The target was a CDI immunity protein domain-containing protein from Acinetobacter.

Target sequence: MWLENVQNYYFVNGYHDLYHILKETISTNKMNYLNILFHISNGYGITSSEGCGFGLEQDYDHPEEFINIQFFMGDMQSSTMELCNFFETLVKTSECYLDTYPTDKKKIHEYIDKIRQKYT

Starting nanobody, numbered sequentially along its chain: EVQLVESGGGLVQPGRSLTLSCAASGFNIKYYNMGWYRQAPGKQRELVAAIDFFGTDYIDSVRGRFTISRDNAKNSIYLQMNSLRPEDTALYYCARLNQYSFDDVEVDYWGQGTQVTVSS

This is the structural model for those sequences.
Amino acid sequence: MWLENVQNYYFVNGYHDLYHILKETISTNKMNYLNILFHISNGYGITSSEGCGFGLEQDYDHPEEFINIQFFMGDMQSSTMELCNFFETLVKTSECYLDTYPTDKKKIHEYIDKIRQKYT
Amino acid sequence: EVQLVESGGGLVQPGRSLTLSCAASGFNIKYYNMGWYRQAPGKQRELVAAIDFFGTDYIDSVRGRFTISRDNAKNSIYLQMNSLRPEDTALYYCARLNQYSFDDVEVDYWGQGTQVTVSS
């Protein structure tokens, strides 16, 4: 699948949790990549079919308390990720997506611009 | 405070080259779409070249002659202008784009402009 073409970027930087969550969510058809970016652009995190995921500010009772990405694996908190690194990783992933689905460029730009405004 | 400072304009003969520079401050250019606009005497300001997260784009009259580029380490963008023609004569502006597509471009900050004059 197309996401495997960006796997090395994730693993070299230690972003294994995010890669796994995205791969599982997409490969099980729970959400496609555009749906994932749409939710993130509105401040919502995602959960894979295996119950691994992360939240964003709209998942908090008080969104101002949200400061970084905290990944969970079932009931356990796993790694964390800074928001600027999260954004840069989504840009890299979106480059990879557009190599396979170039007709989605307008939607990708729209969602990435909203994510930038929120998290950079 | 966001600032965009253009330089490199001048008077040149047709067929020659110029490189324009735009130094940005108050923000990190790697998180923004950027562009070069120009305004010829008596004409509307027009987008000439843009650089976004995923590539570059140009108006048809400059495609193959002009190249936009980005240097994140210097927080700067450039416009390499080759094979200059008298109709390229204009005041050239650096711009930070809030949202980019050719159908939906919003500029949130402008530079002061640098004059390019192409004449014998």

Every structure and every effect on binding described here was computed rather than measured.

The first variant swapped the binder's phenylalanines 53 and 54 to isoleucine, and predicted binding was reduced. In the starting design, which served as the template, these CDR2 rings covered a largely hydrophobic helical surface. Phe53 lay against target Phe87, Val91 and Ile112, and Phe54 against a patch including Leu98, Ile108 and His109. The smaller, branched isoleucines probably covered it less well, although the variant could not be placed reliably.

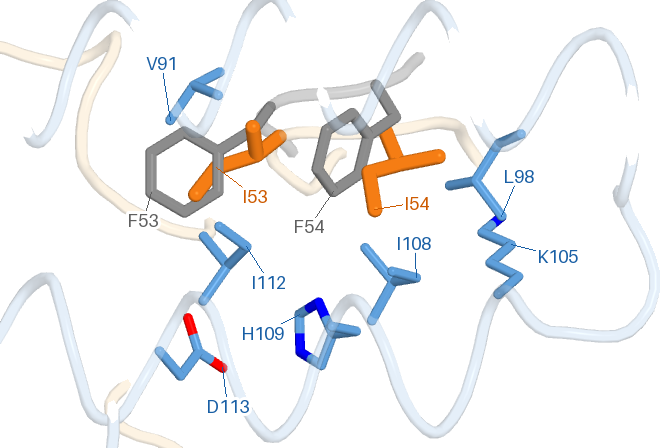
Phenylalanines 53 and 54 to isoleucine near target Val91, Leu98 and Ile112, with old side chains gray, new ones orange and target residues blue. Each close-up shows one of several predicted models, with close polar atoms joined by dashes; the discussion ignores those that don't recur across predictions.

Changing aspartate 52 to glutamate in CDR2 was disfavored by the calculation. Asp52 had rested against target His109 and hydrogen-bonded to it. Glutamate kept the charge, so its extra length may have fitted poorly in this template; no dependable pose emerged to confirm this.

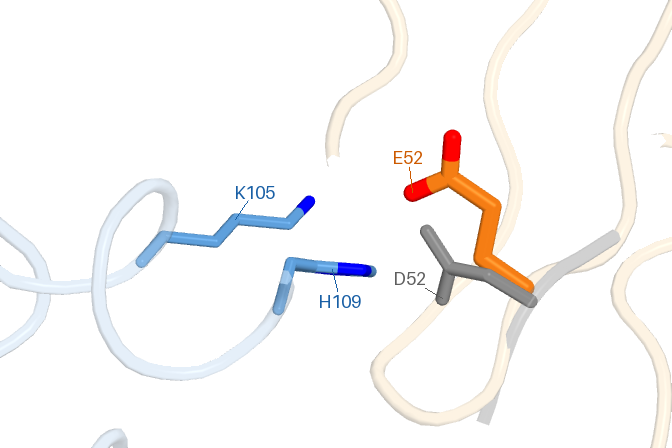
Aspartate 52 to glutamate, beside target Lys105 and His109.

Tyrosine 31 to asparagine, combined with phenylalanine 53 to glutamine, was predicted to destabilize the complex. In CDR1, Tyr31 had contacted target Phe87, Glu88 and Thr120, with a hydrogen bond to Glu88 and a backbone hydrogen bond to Arg116. The variant's placement was uncertain, plausibly because small amides could not replace the aromatic surfaces.

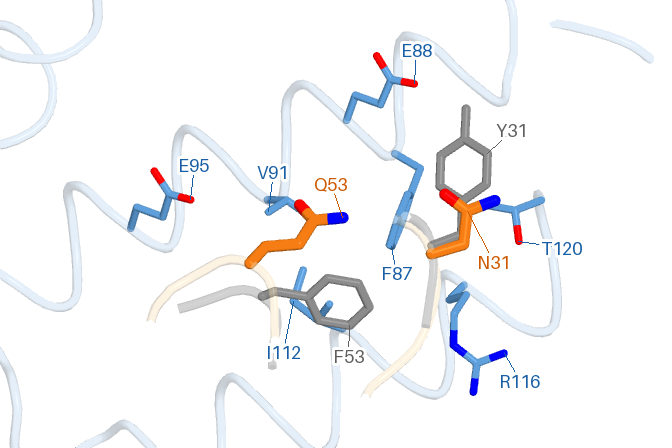
Tyrosine 31 to asparagine and phenylalanine 53 to glutamine, overlaid on the template's pose near target Phe87, Glu88 and Val91.

Swapping phenylalanine 54 to leucine reduced predicted binding and left the pose unresolved. Leucine was still hydrophobic, which suggested that the target patch around Leu98 and Ile108 also suited the ring's size and flatness.

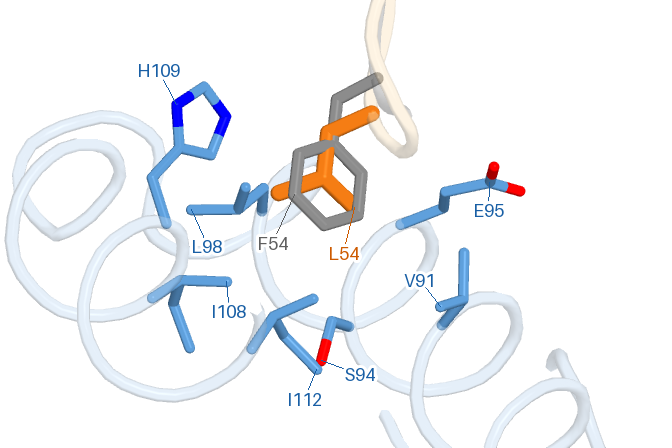
Phenylalanine 54 to leucine, among target Leu98, Ile108 and His109.

Glutamine 99 to lysine, in CDR3, improved predicted binding, and this variant became the template. Both residues only grazed target Asp113. A positive charge near that carboxylate may have helped, but the contacts did not explain the gain.

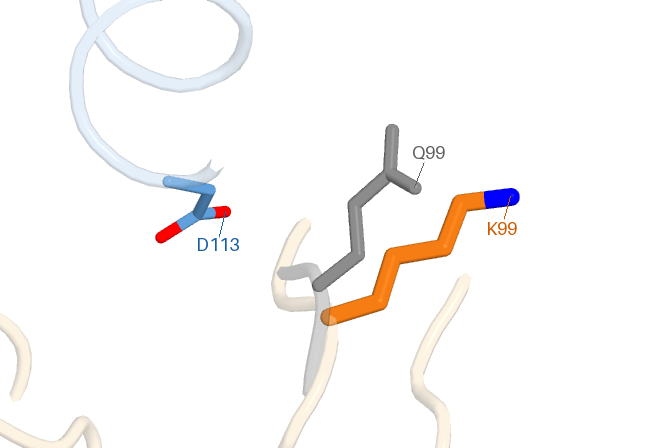
Glutamine 99 to lysine, near target Asp113.

Lysine 30 to glycine was strongly disfavored by the calculation. Lys30 had formed a salt bridge from CDR1 to target Glu88, and the variant had no reliable pose. Glycine both removed the side chain and could loosen the loop, so the penalty need not have come from the lost charge.

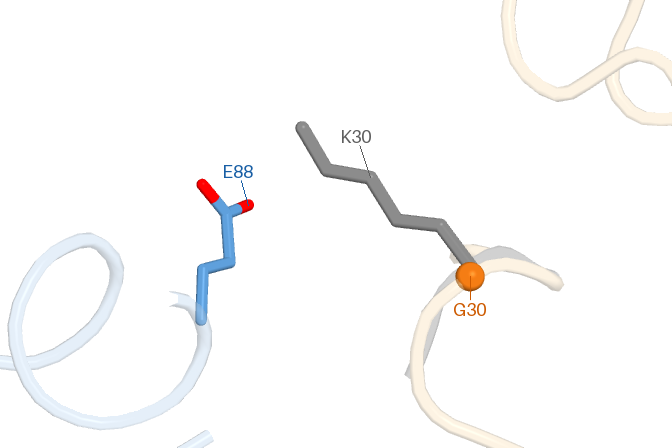
Lysine 30 to glycine, near target Glu88.

The next variant paired tyrosine 32 to tryptophan with phenylalanine 54 to valine, and predicted binding was greatly reduced. Tyr32 of CDR1 had leaned on target Arg116, while Phe54 occupied the hydrophobic patch. Added bulk at the first site or lost bulk at the second could have been responsible, and the new contacts were uncertain.

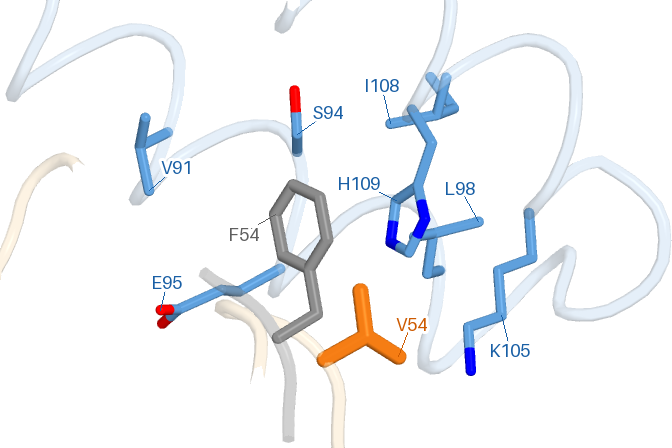
Phenylalanine 54 to valine, among target Val91, Leu98 and Ile108.

Tyrosine 32 to aspartate was predicted to destabilize the complex severely. Although aspartate offered an opposite charge to target Arg116, no convincing pose resulted. That arginine seemed better served by a broad ring to lie against.

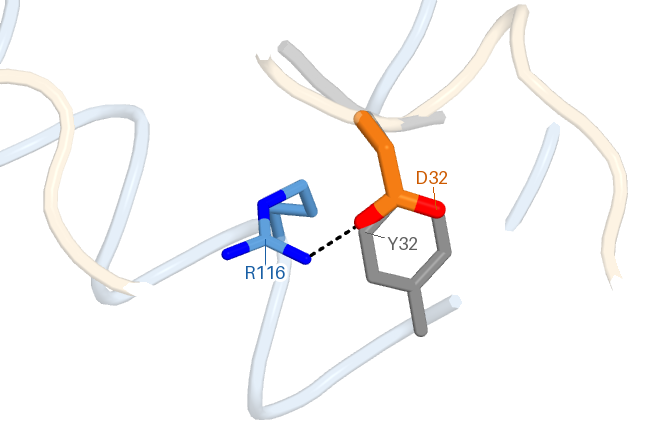
Tyrosine 32 to aspartate, beside target Arg116.

Aspartate 52 to glutamate, now with asparagine 98 to aspartate, reduced predicted binding. In the template, Asp52 hydrogen-bonded to target His109, and Asn98 of CDR3 made a backbone hydrogen bond to target Arg116. Neither contact could be assessed in the poorly defined complex, leaving the second swap's share unclear.

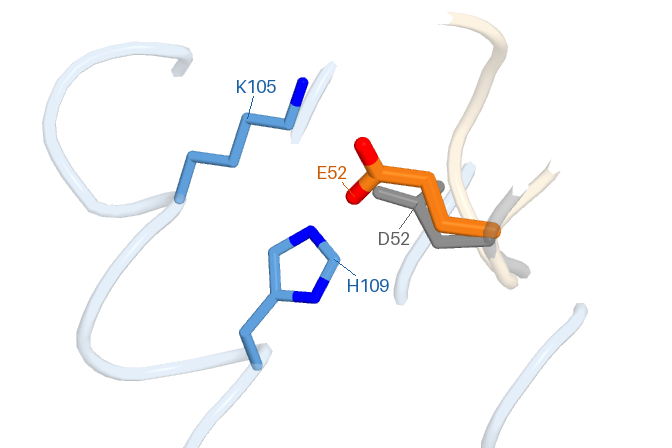
Aspartate 52 to glutamate, with target Lys105 and His109.

When phenylalanine 54 was changed to glutamine, predicted binding was sharply reduced and the pose became doubtful. A polar amide was probably a poor partner for target Val91, Leu98 and Ile108, whose side chains could not satisfy its hydrogen bonds.

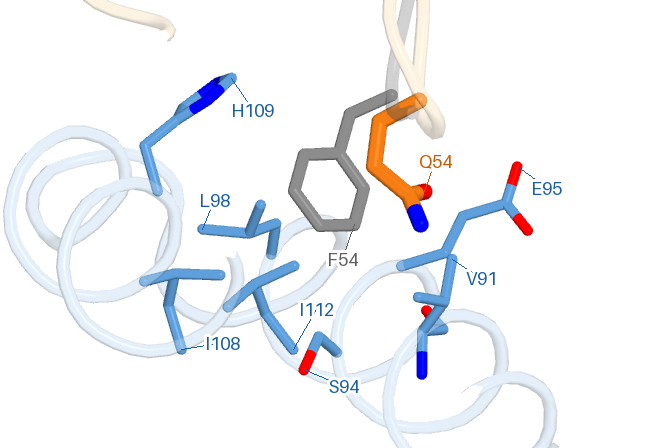
Phenylalanine 54 to glutamine, overlaid on the template's pose near target Val91, Leu98 and Ile108.

Tyrosine 31 to leucine with asparagine 98 to arginine was heavily disfavored by the calculation, and no trustworthy placement was found. Leucine could not reproduce the tyrosine's hydrogen bond to target Glu88, while arginine may have been repelled by target Arg116. The two effects could not be separated.

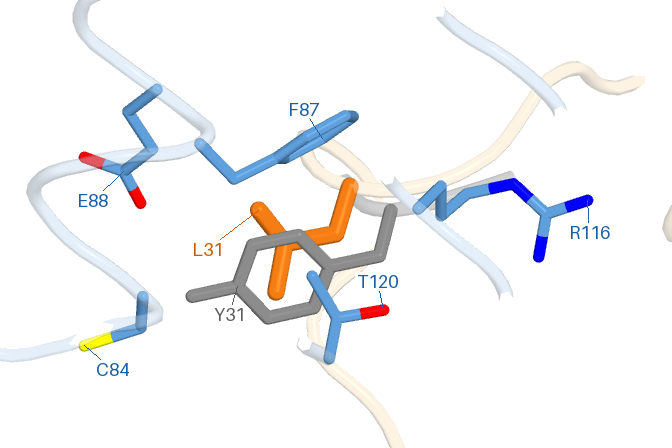
Tyrosine 31 to leucine, near target Phe87, Glu88 and Arg116.

Tyrosine 100 to methionine, in CDR3, reduced predicted binding. Tyr100 had only brushed target His109 and Asp113, whereas Met100 made a backbone hydrogen bond to Asp113. The contacts therefore did not account for the loss.

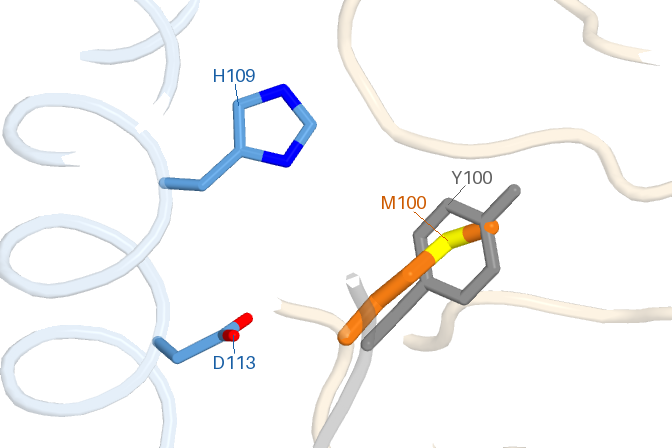
Tyrosine 100 to methionine, near target His109 and Asp113.

Aspartate 52 to glutamate together with phenylalanine 53 to tyrosine was predicted to stabilize the complex, and both swaps joined Lys99 in the template. Glu52 formed a salt bridge with target Lys105 while staying against His109. Tyr53 kept the contact with target Ile112, left Phe87 and Val91, and hydrogen-bonded to Asp113 and Arg116, although binder Tyr31 lost its backbone bond to that arginine. Since Glu52 alone had been disfavored earlier, the gain probably depended on the tyrosine, whose hydroxyl suited the polar edge of the hydrophobic patch.

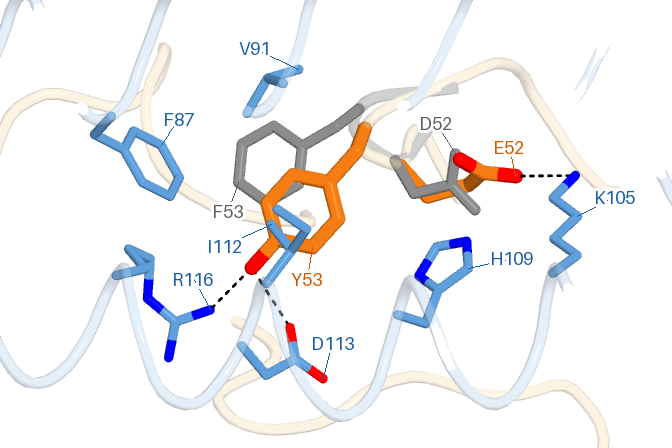
Aspartate 52 to glutamate and phenylalanine 53 to tyrosine, with target Lys105, Ile112, Asp113 and Arg116.

Tyrosine 31 to arginine with leucine 97 to isoleucine was disfavored by the calculation. Arg31 formed a salt bridge with target Glu88 but no longer lay against Arg116, which binder position 97 only skimmed before and after. Binder Tyr100 also lost a backbone hydrogen bond to target His109. The new ion pair and added CDR2 contacts apparently did not compensate.

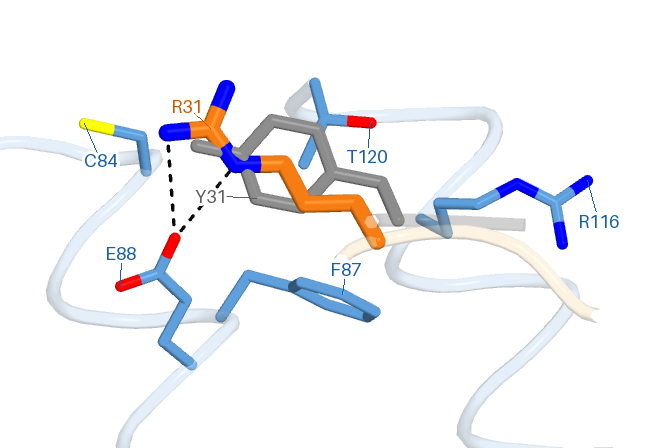
Tyrosine 31 to arginine, near target Phe87, Glu88 and Arg116.

Swapping tyrosine 100 to valine and serine 101 to asparagine greatly reduced predicted binding. Tyr100 had made backbone hydrogen bonds to target His109 and Asp113, and Ser101 had lightly touched target Lys106; neither replacement held a lasting contact. Binder Asn33, Glu52 and Asn98 also lost polar links to target Asp113, Lys105 and Arg116, respectively, suggesting that this stretch of CDR3 helped seat the wider interface.

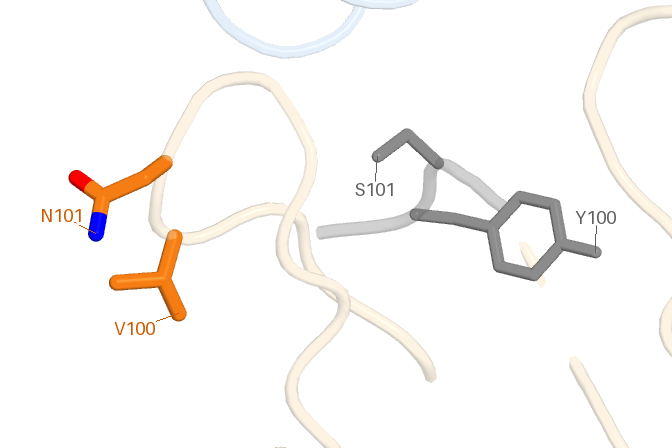
Tyrosine 100 to valine and serine 101 to asparagine, with the template overlaid on the variant's pose and no target residue near enough to draw.

Tyrosine 31 to asparagine with aspartate 103 to glutamate was predicted to destabilize the complex markedly. Glu103 preserved the CDR3 salt bridge to target Lys106, but Asn31 reached only target Phe87, giving up Glu88, Arg116 and Thr120. Hydrogen bonds from binder Asn98 and Tyr100 were also lost. The missing ring seemed the likelier cause, though it was not tested alone.

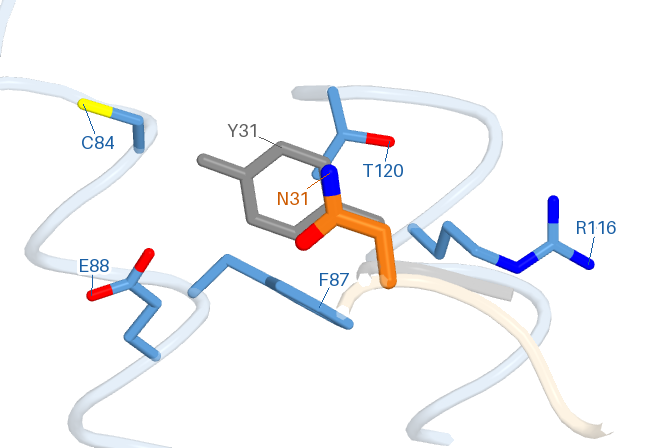
Tyrosine 31 to asparagine, near target Phe87, Glu88 and Thr120.

Changing tyrosine 31 to leucine and tyrosine 32 to alanine was strongly disfavored by the calculation. Leu31 still touched target Phe87 and Glu88 but lacked the hydrogen bond, and Ala32 made no persistent contact. Neither now covered target Arg116, and these losses probably outweighed binder Tyr53's new contacts with target Phe87 and Val91.

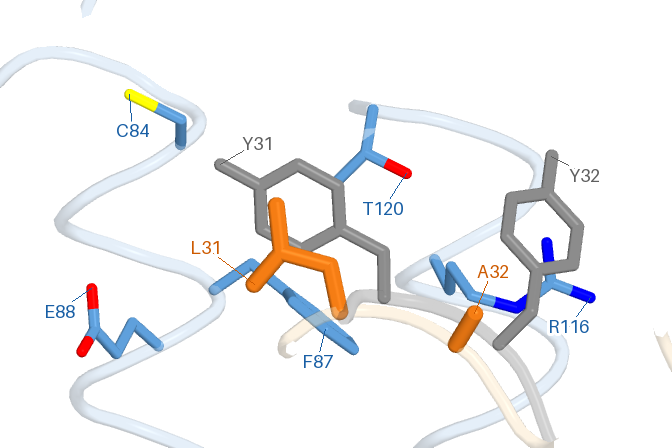
Tyrosine 31 to leucine and tyrosine 32 to alanine, near target Phe87, Glu88 and Arg116.

Lysine 30 to serine with asparagine 33 to serine improved predicted binding, and both CDR1 swaps entered the template. Ser30 had no regular partner, so the salt bridge to target Glu88 appeared dispensable here. Position 33 moved its hydrogen bond from target Asp113 to His109, and binder Tyr100 settled against that histidine, while Tyr53 and Phe54 lost packing with target Asp113 and Val91, respectively. A closer fit around His109 may have explained the gain, but neither swap was isolated.

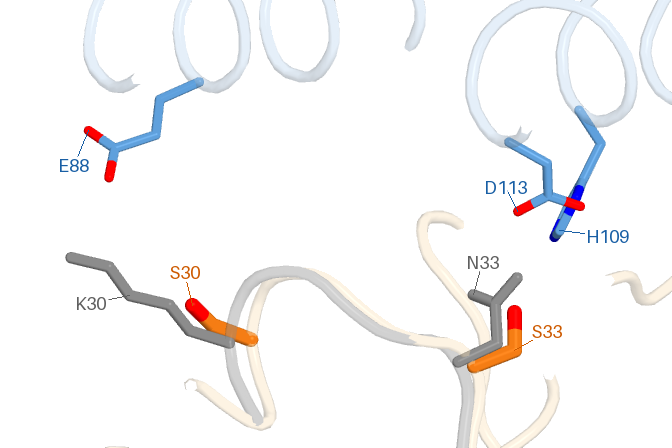
Lysine 30 and asparagine 33 to serine, with target Glu88, His109 and Asp113.

Tyrosine 31 to arginine with tyrosine 53 to phenylalanine greatly reduced predicted binding and left the pose uncertain. The swaps removed both the ring lying against target Phe87 and Arg116 and the hydroxyl that could bond to Asp113 and Arg116. Either loss could have contributed.

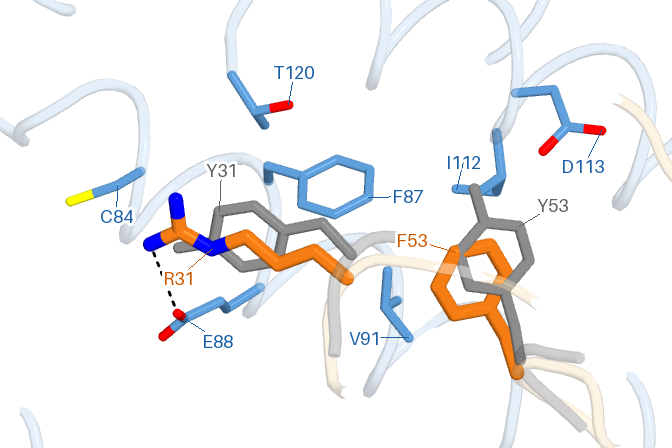
Tyrosine 31 to arginine and tyrosine 53 to phenylalanine, near target Phe87, Glu88, Ile112 and Asp113.

The best design overall thus carried Ser30, Ser33, Glu52, Tyr53 and Lys99. Its predicted binding was greatly improved over the start, and its interface was modelled with confidence.

Final sequence: EVQLVESGGGLVQPGRSLTLSCAASGFNISYYSMGWYRQAPGKQRELVAAIEYFGTDYIDSVRGRFTISRDNAKNSIYLQMNSLRPEDTALYYCARLNKYSFDDVEVDYWGQGTQVTVSS

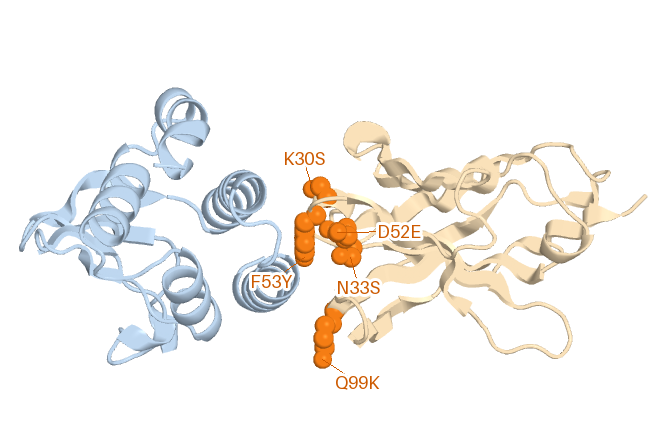
The final complex, with the target pale blue, the binder pale orange and side chains that differ from the start as orange spheres.

Taken together, the predictions favored aromatic side chains laid across the target's helices and bordered by polar contacts. Binder position 54 did best with phenylalanine against target Leu98, Ile108 and His109, and position 53 with tyrosine, which covered target Ile112 while bonding to Asp113 and Arg116. Tyrosines at 31 and 32 both lay against target Arg116, with Tyr31 also engaging Phe87, Glu88 and Thr120.

Around these rings, the favored binder paired Glu52 and Asp103 with target Lys105 and Lys106, although Glu52 was favored only alongside Tyr53. Binder Ser33, introduced with Ser30, bonded to target His109. In CDR3, Asn98 bonded to target Arg116 and Gln117, Tyr100 made backbone bonds to target His109 and Asp113, and lysine was preferred to glutamine at 99. The calculations argued against aliphatic or polar replacements for Phe54, glycine at 30, and variants lacking the rings at 31, 32 or 100, even when the replacement offered a complementary charge or a new hydrogen bond.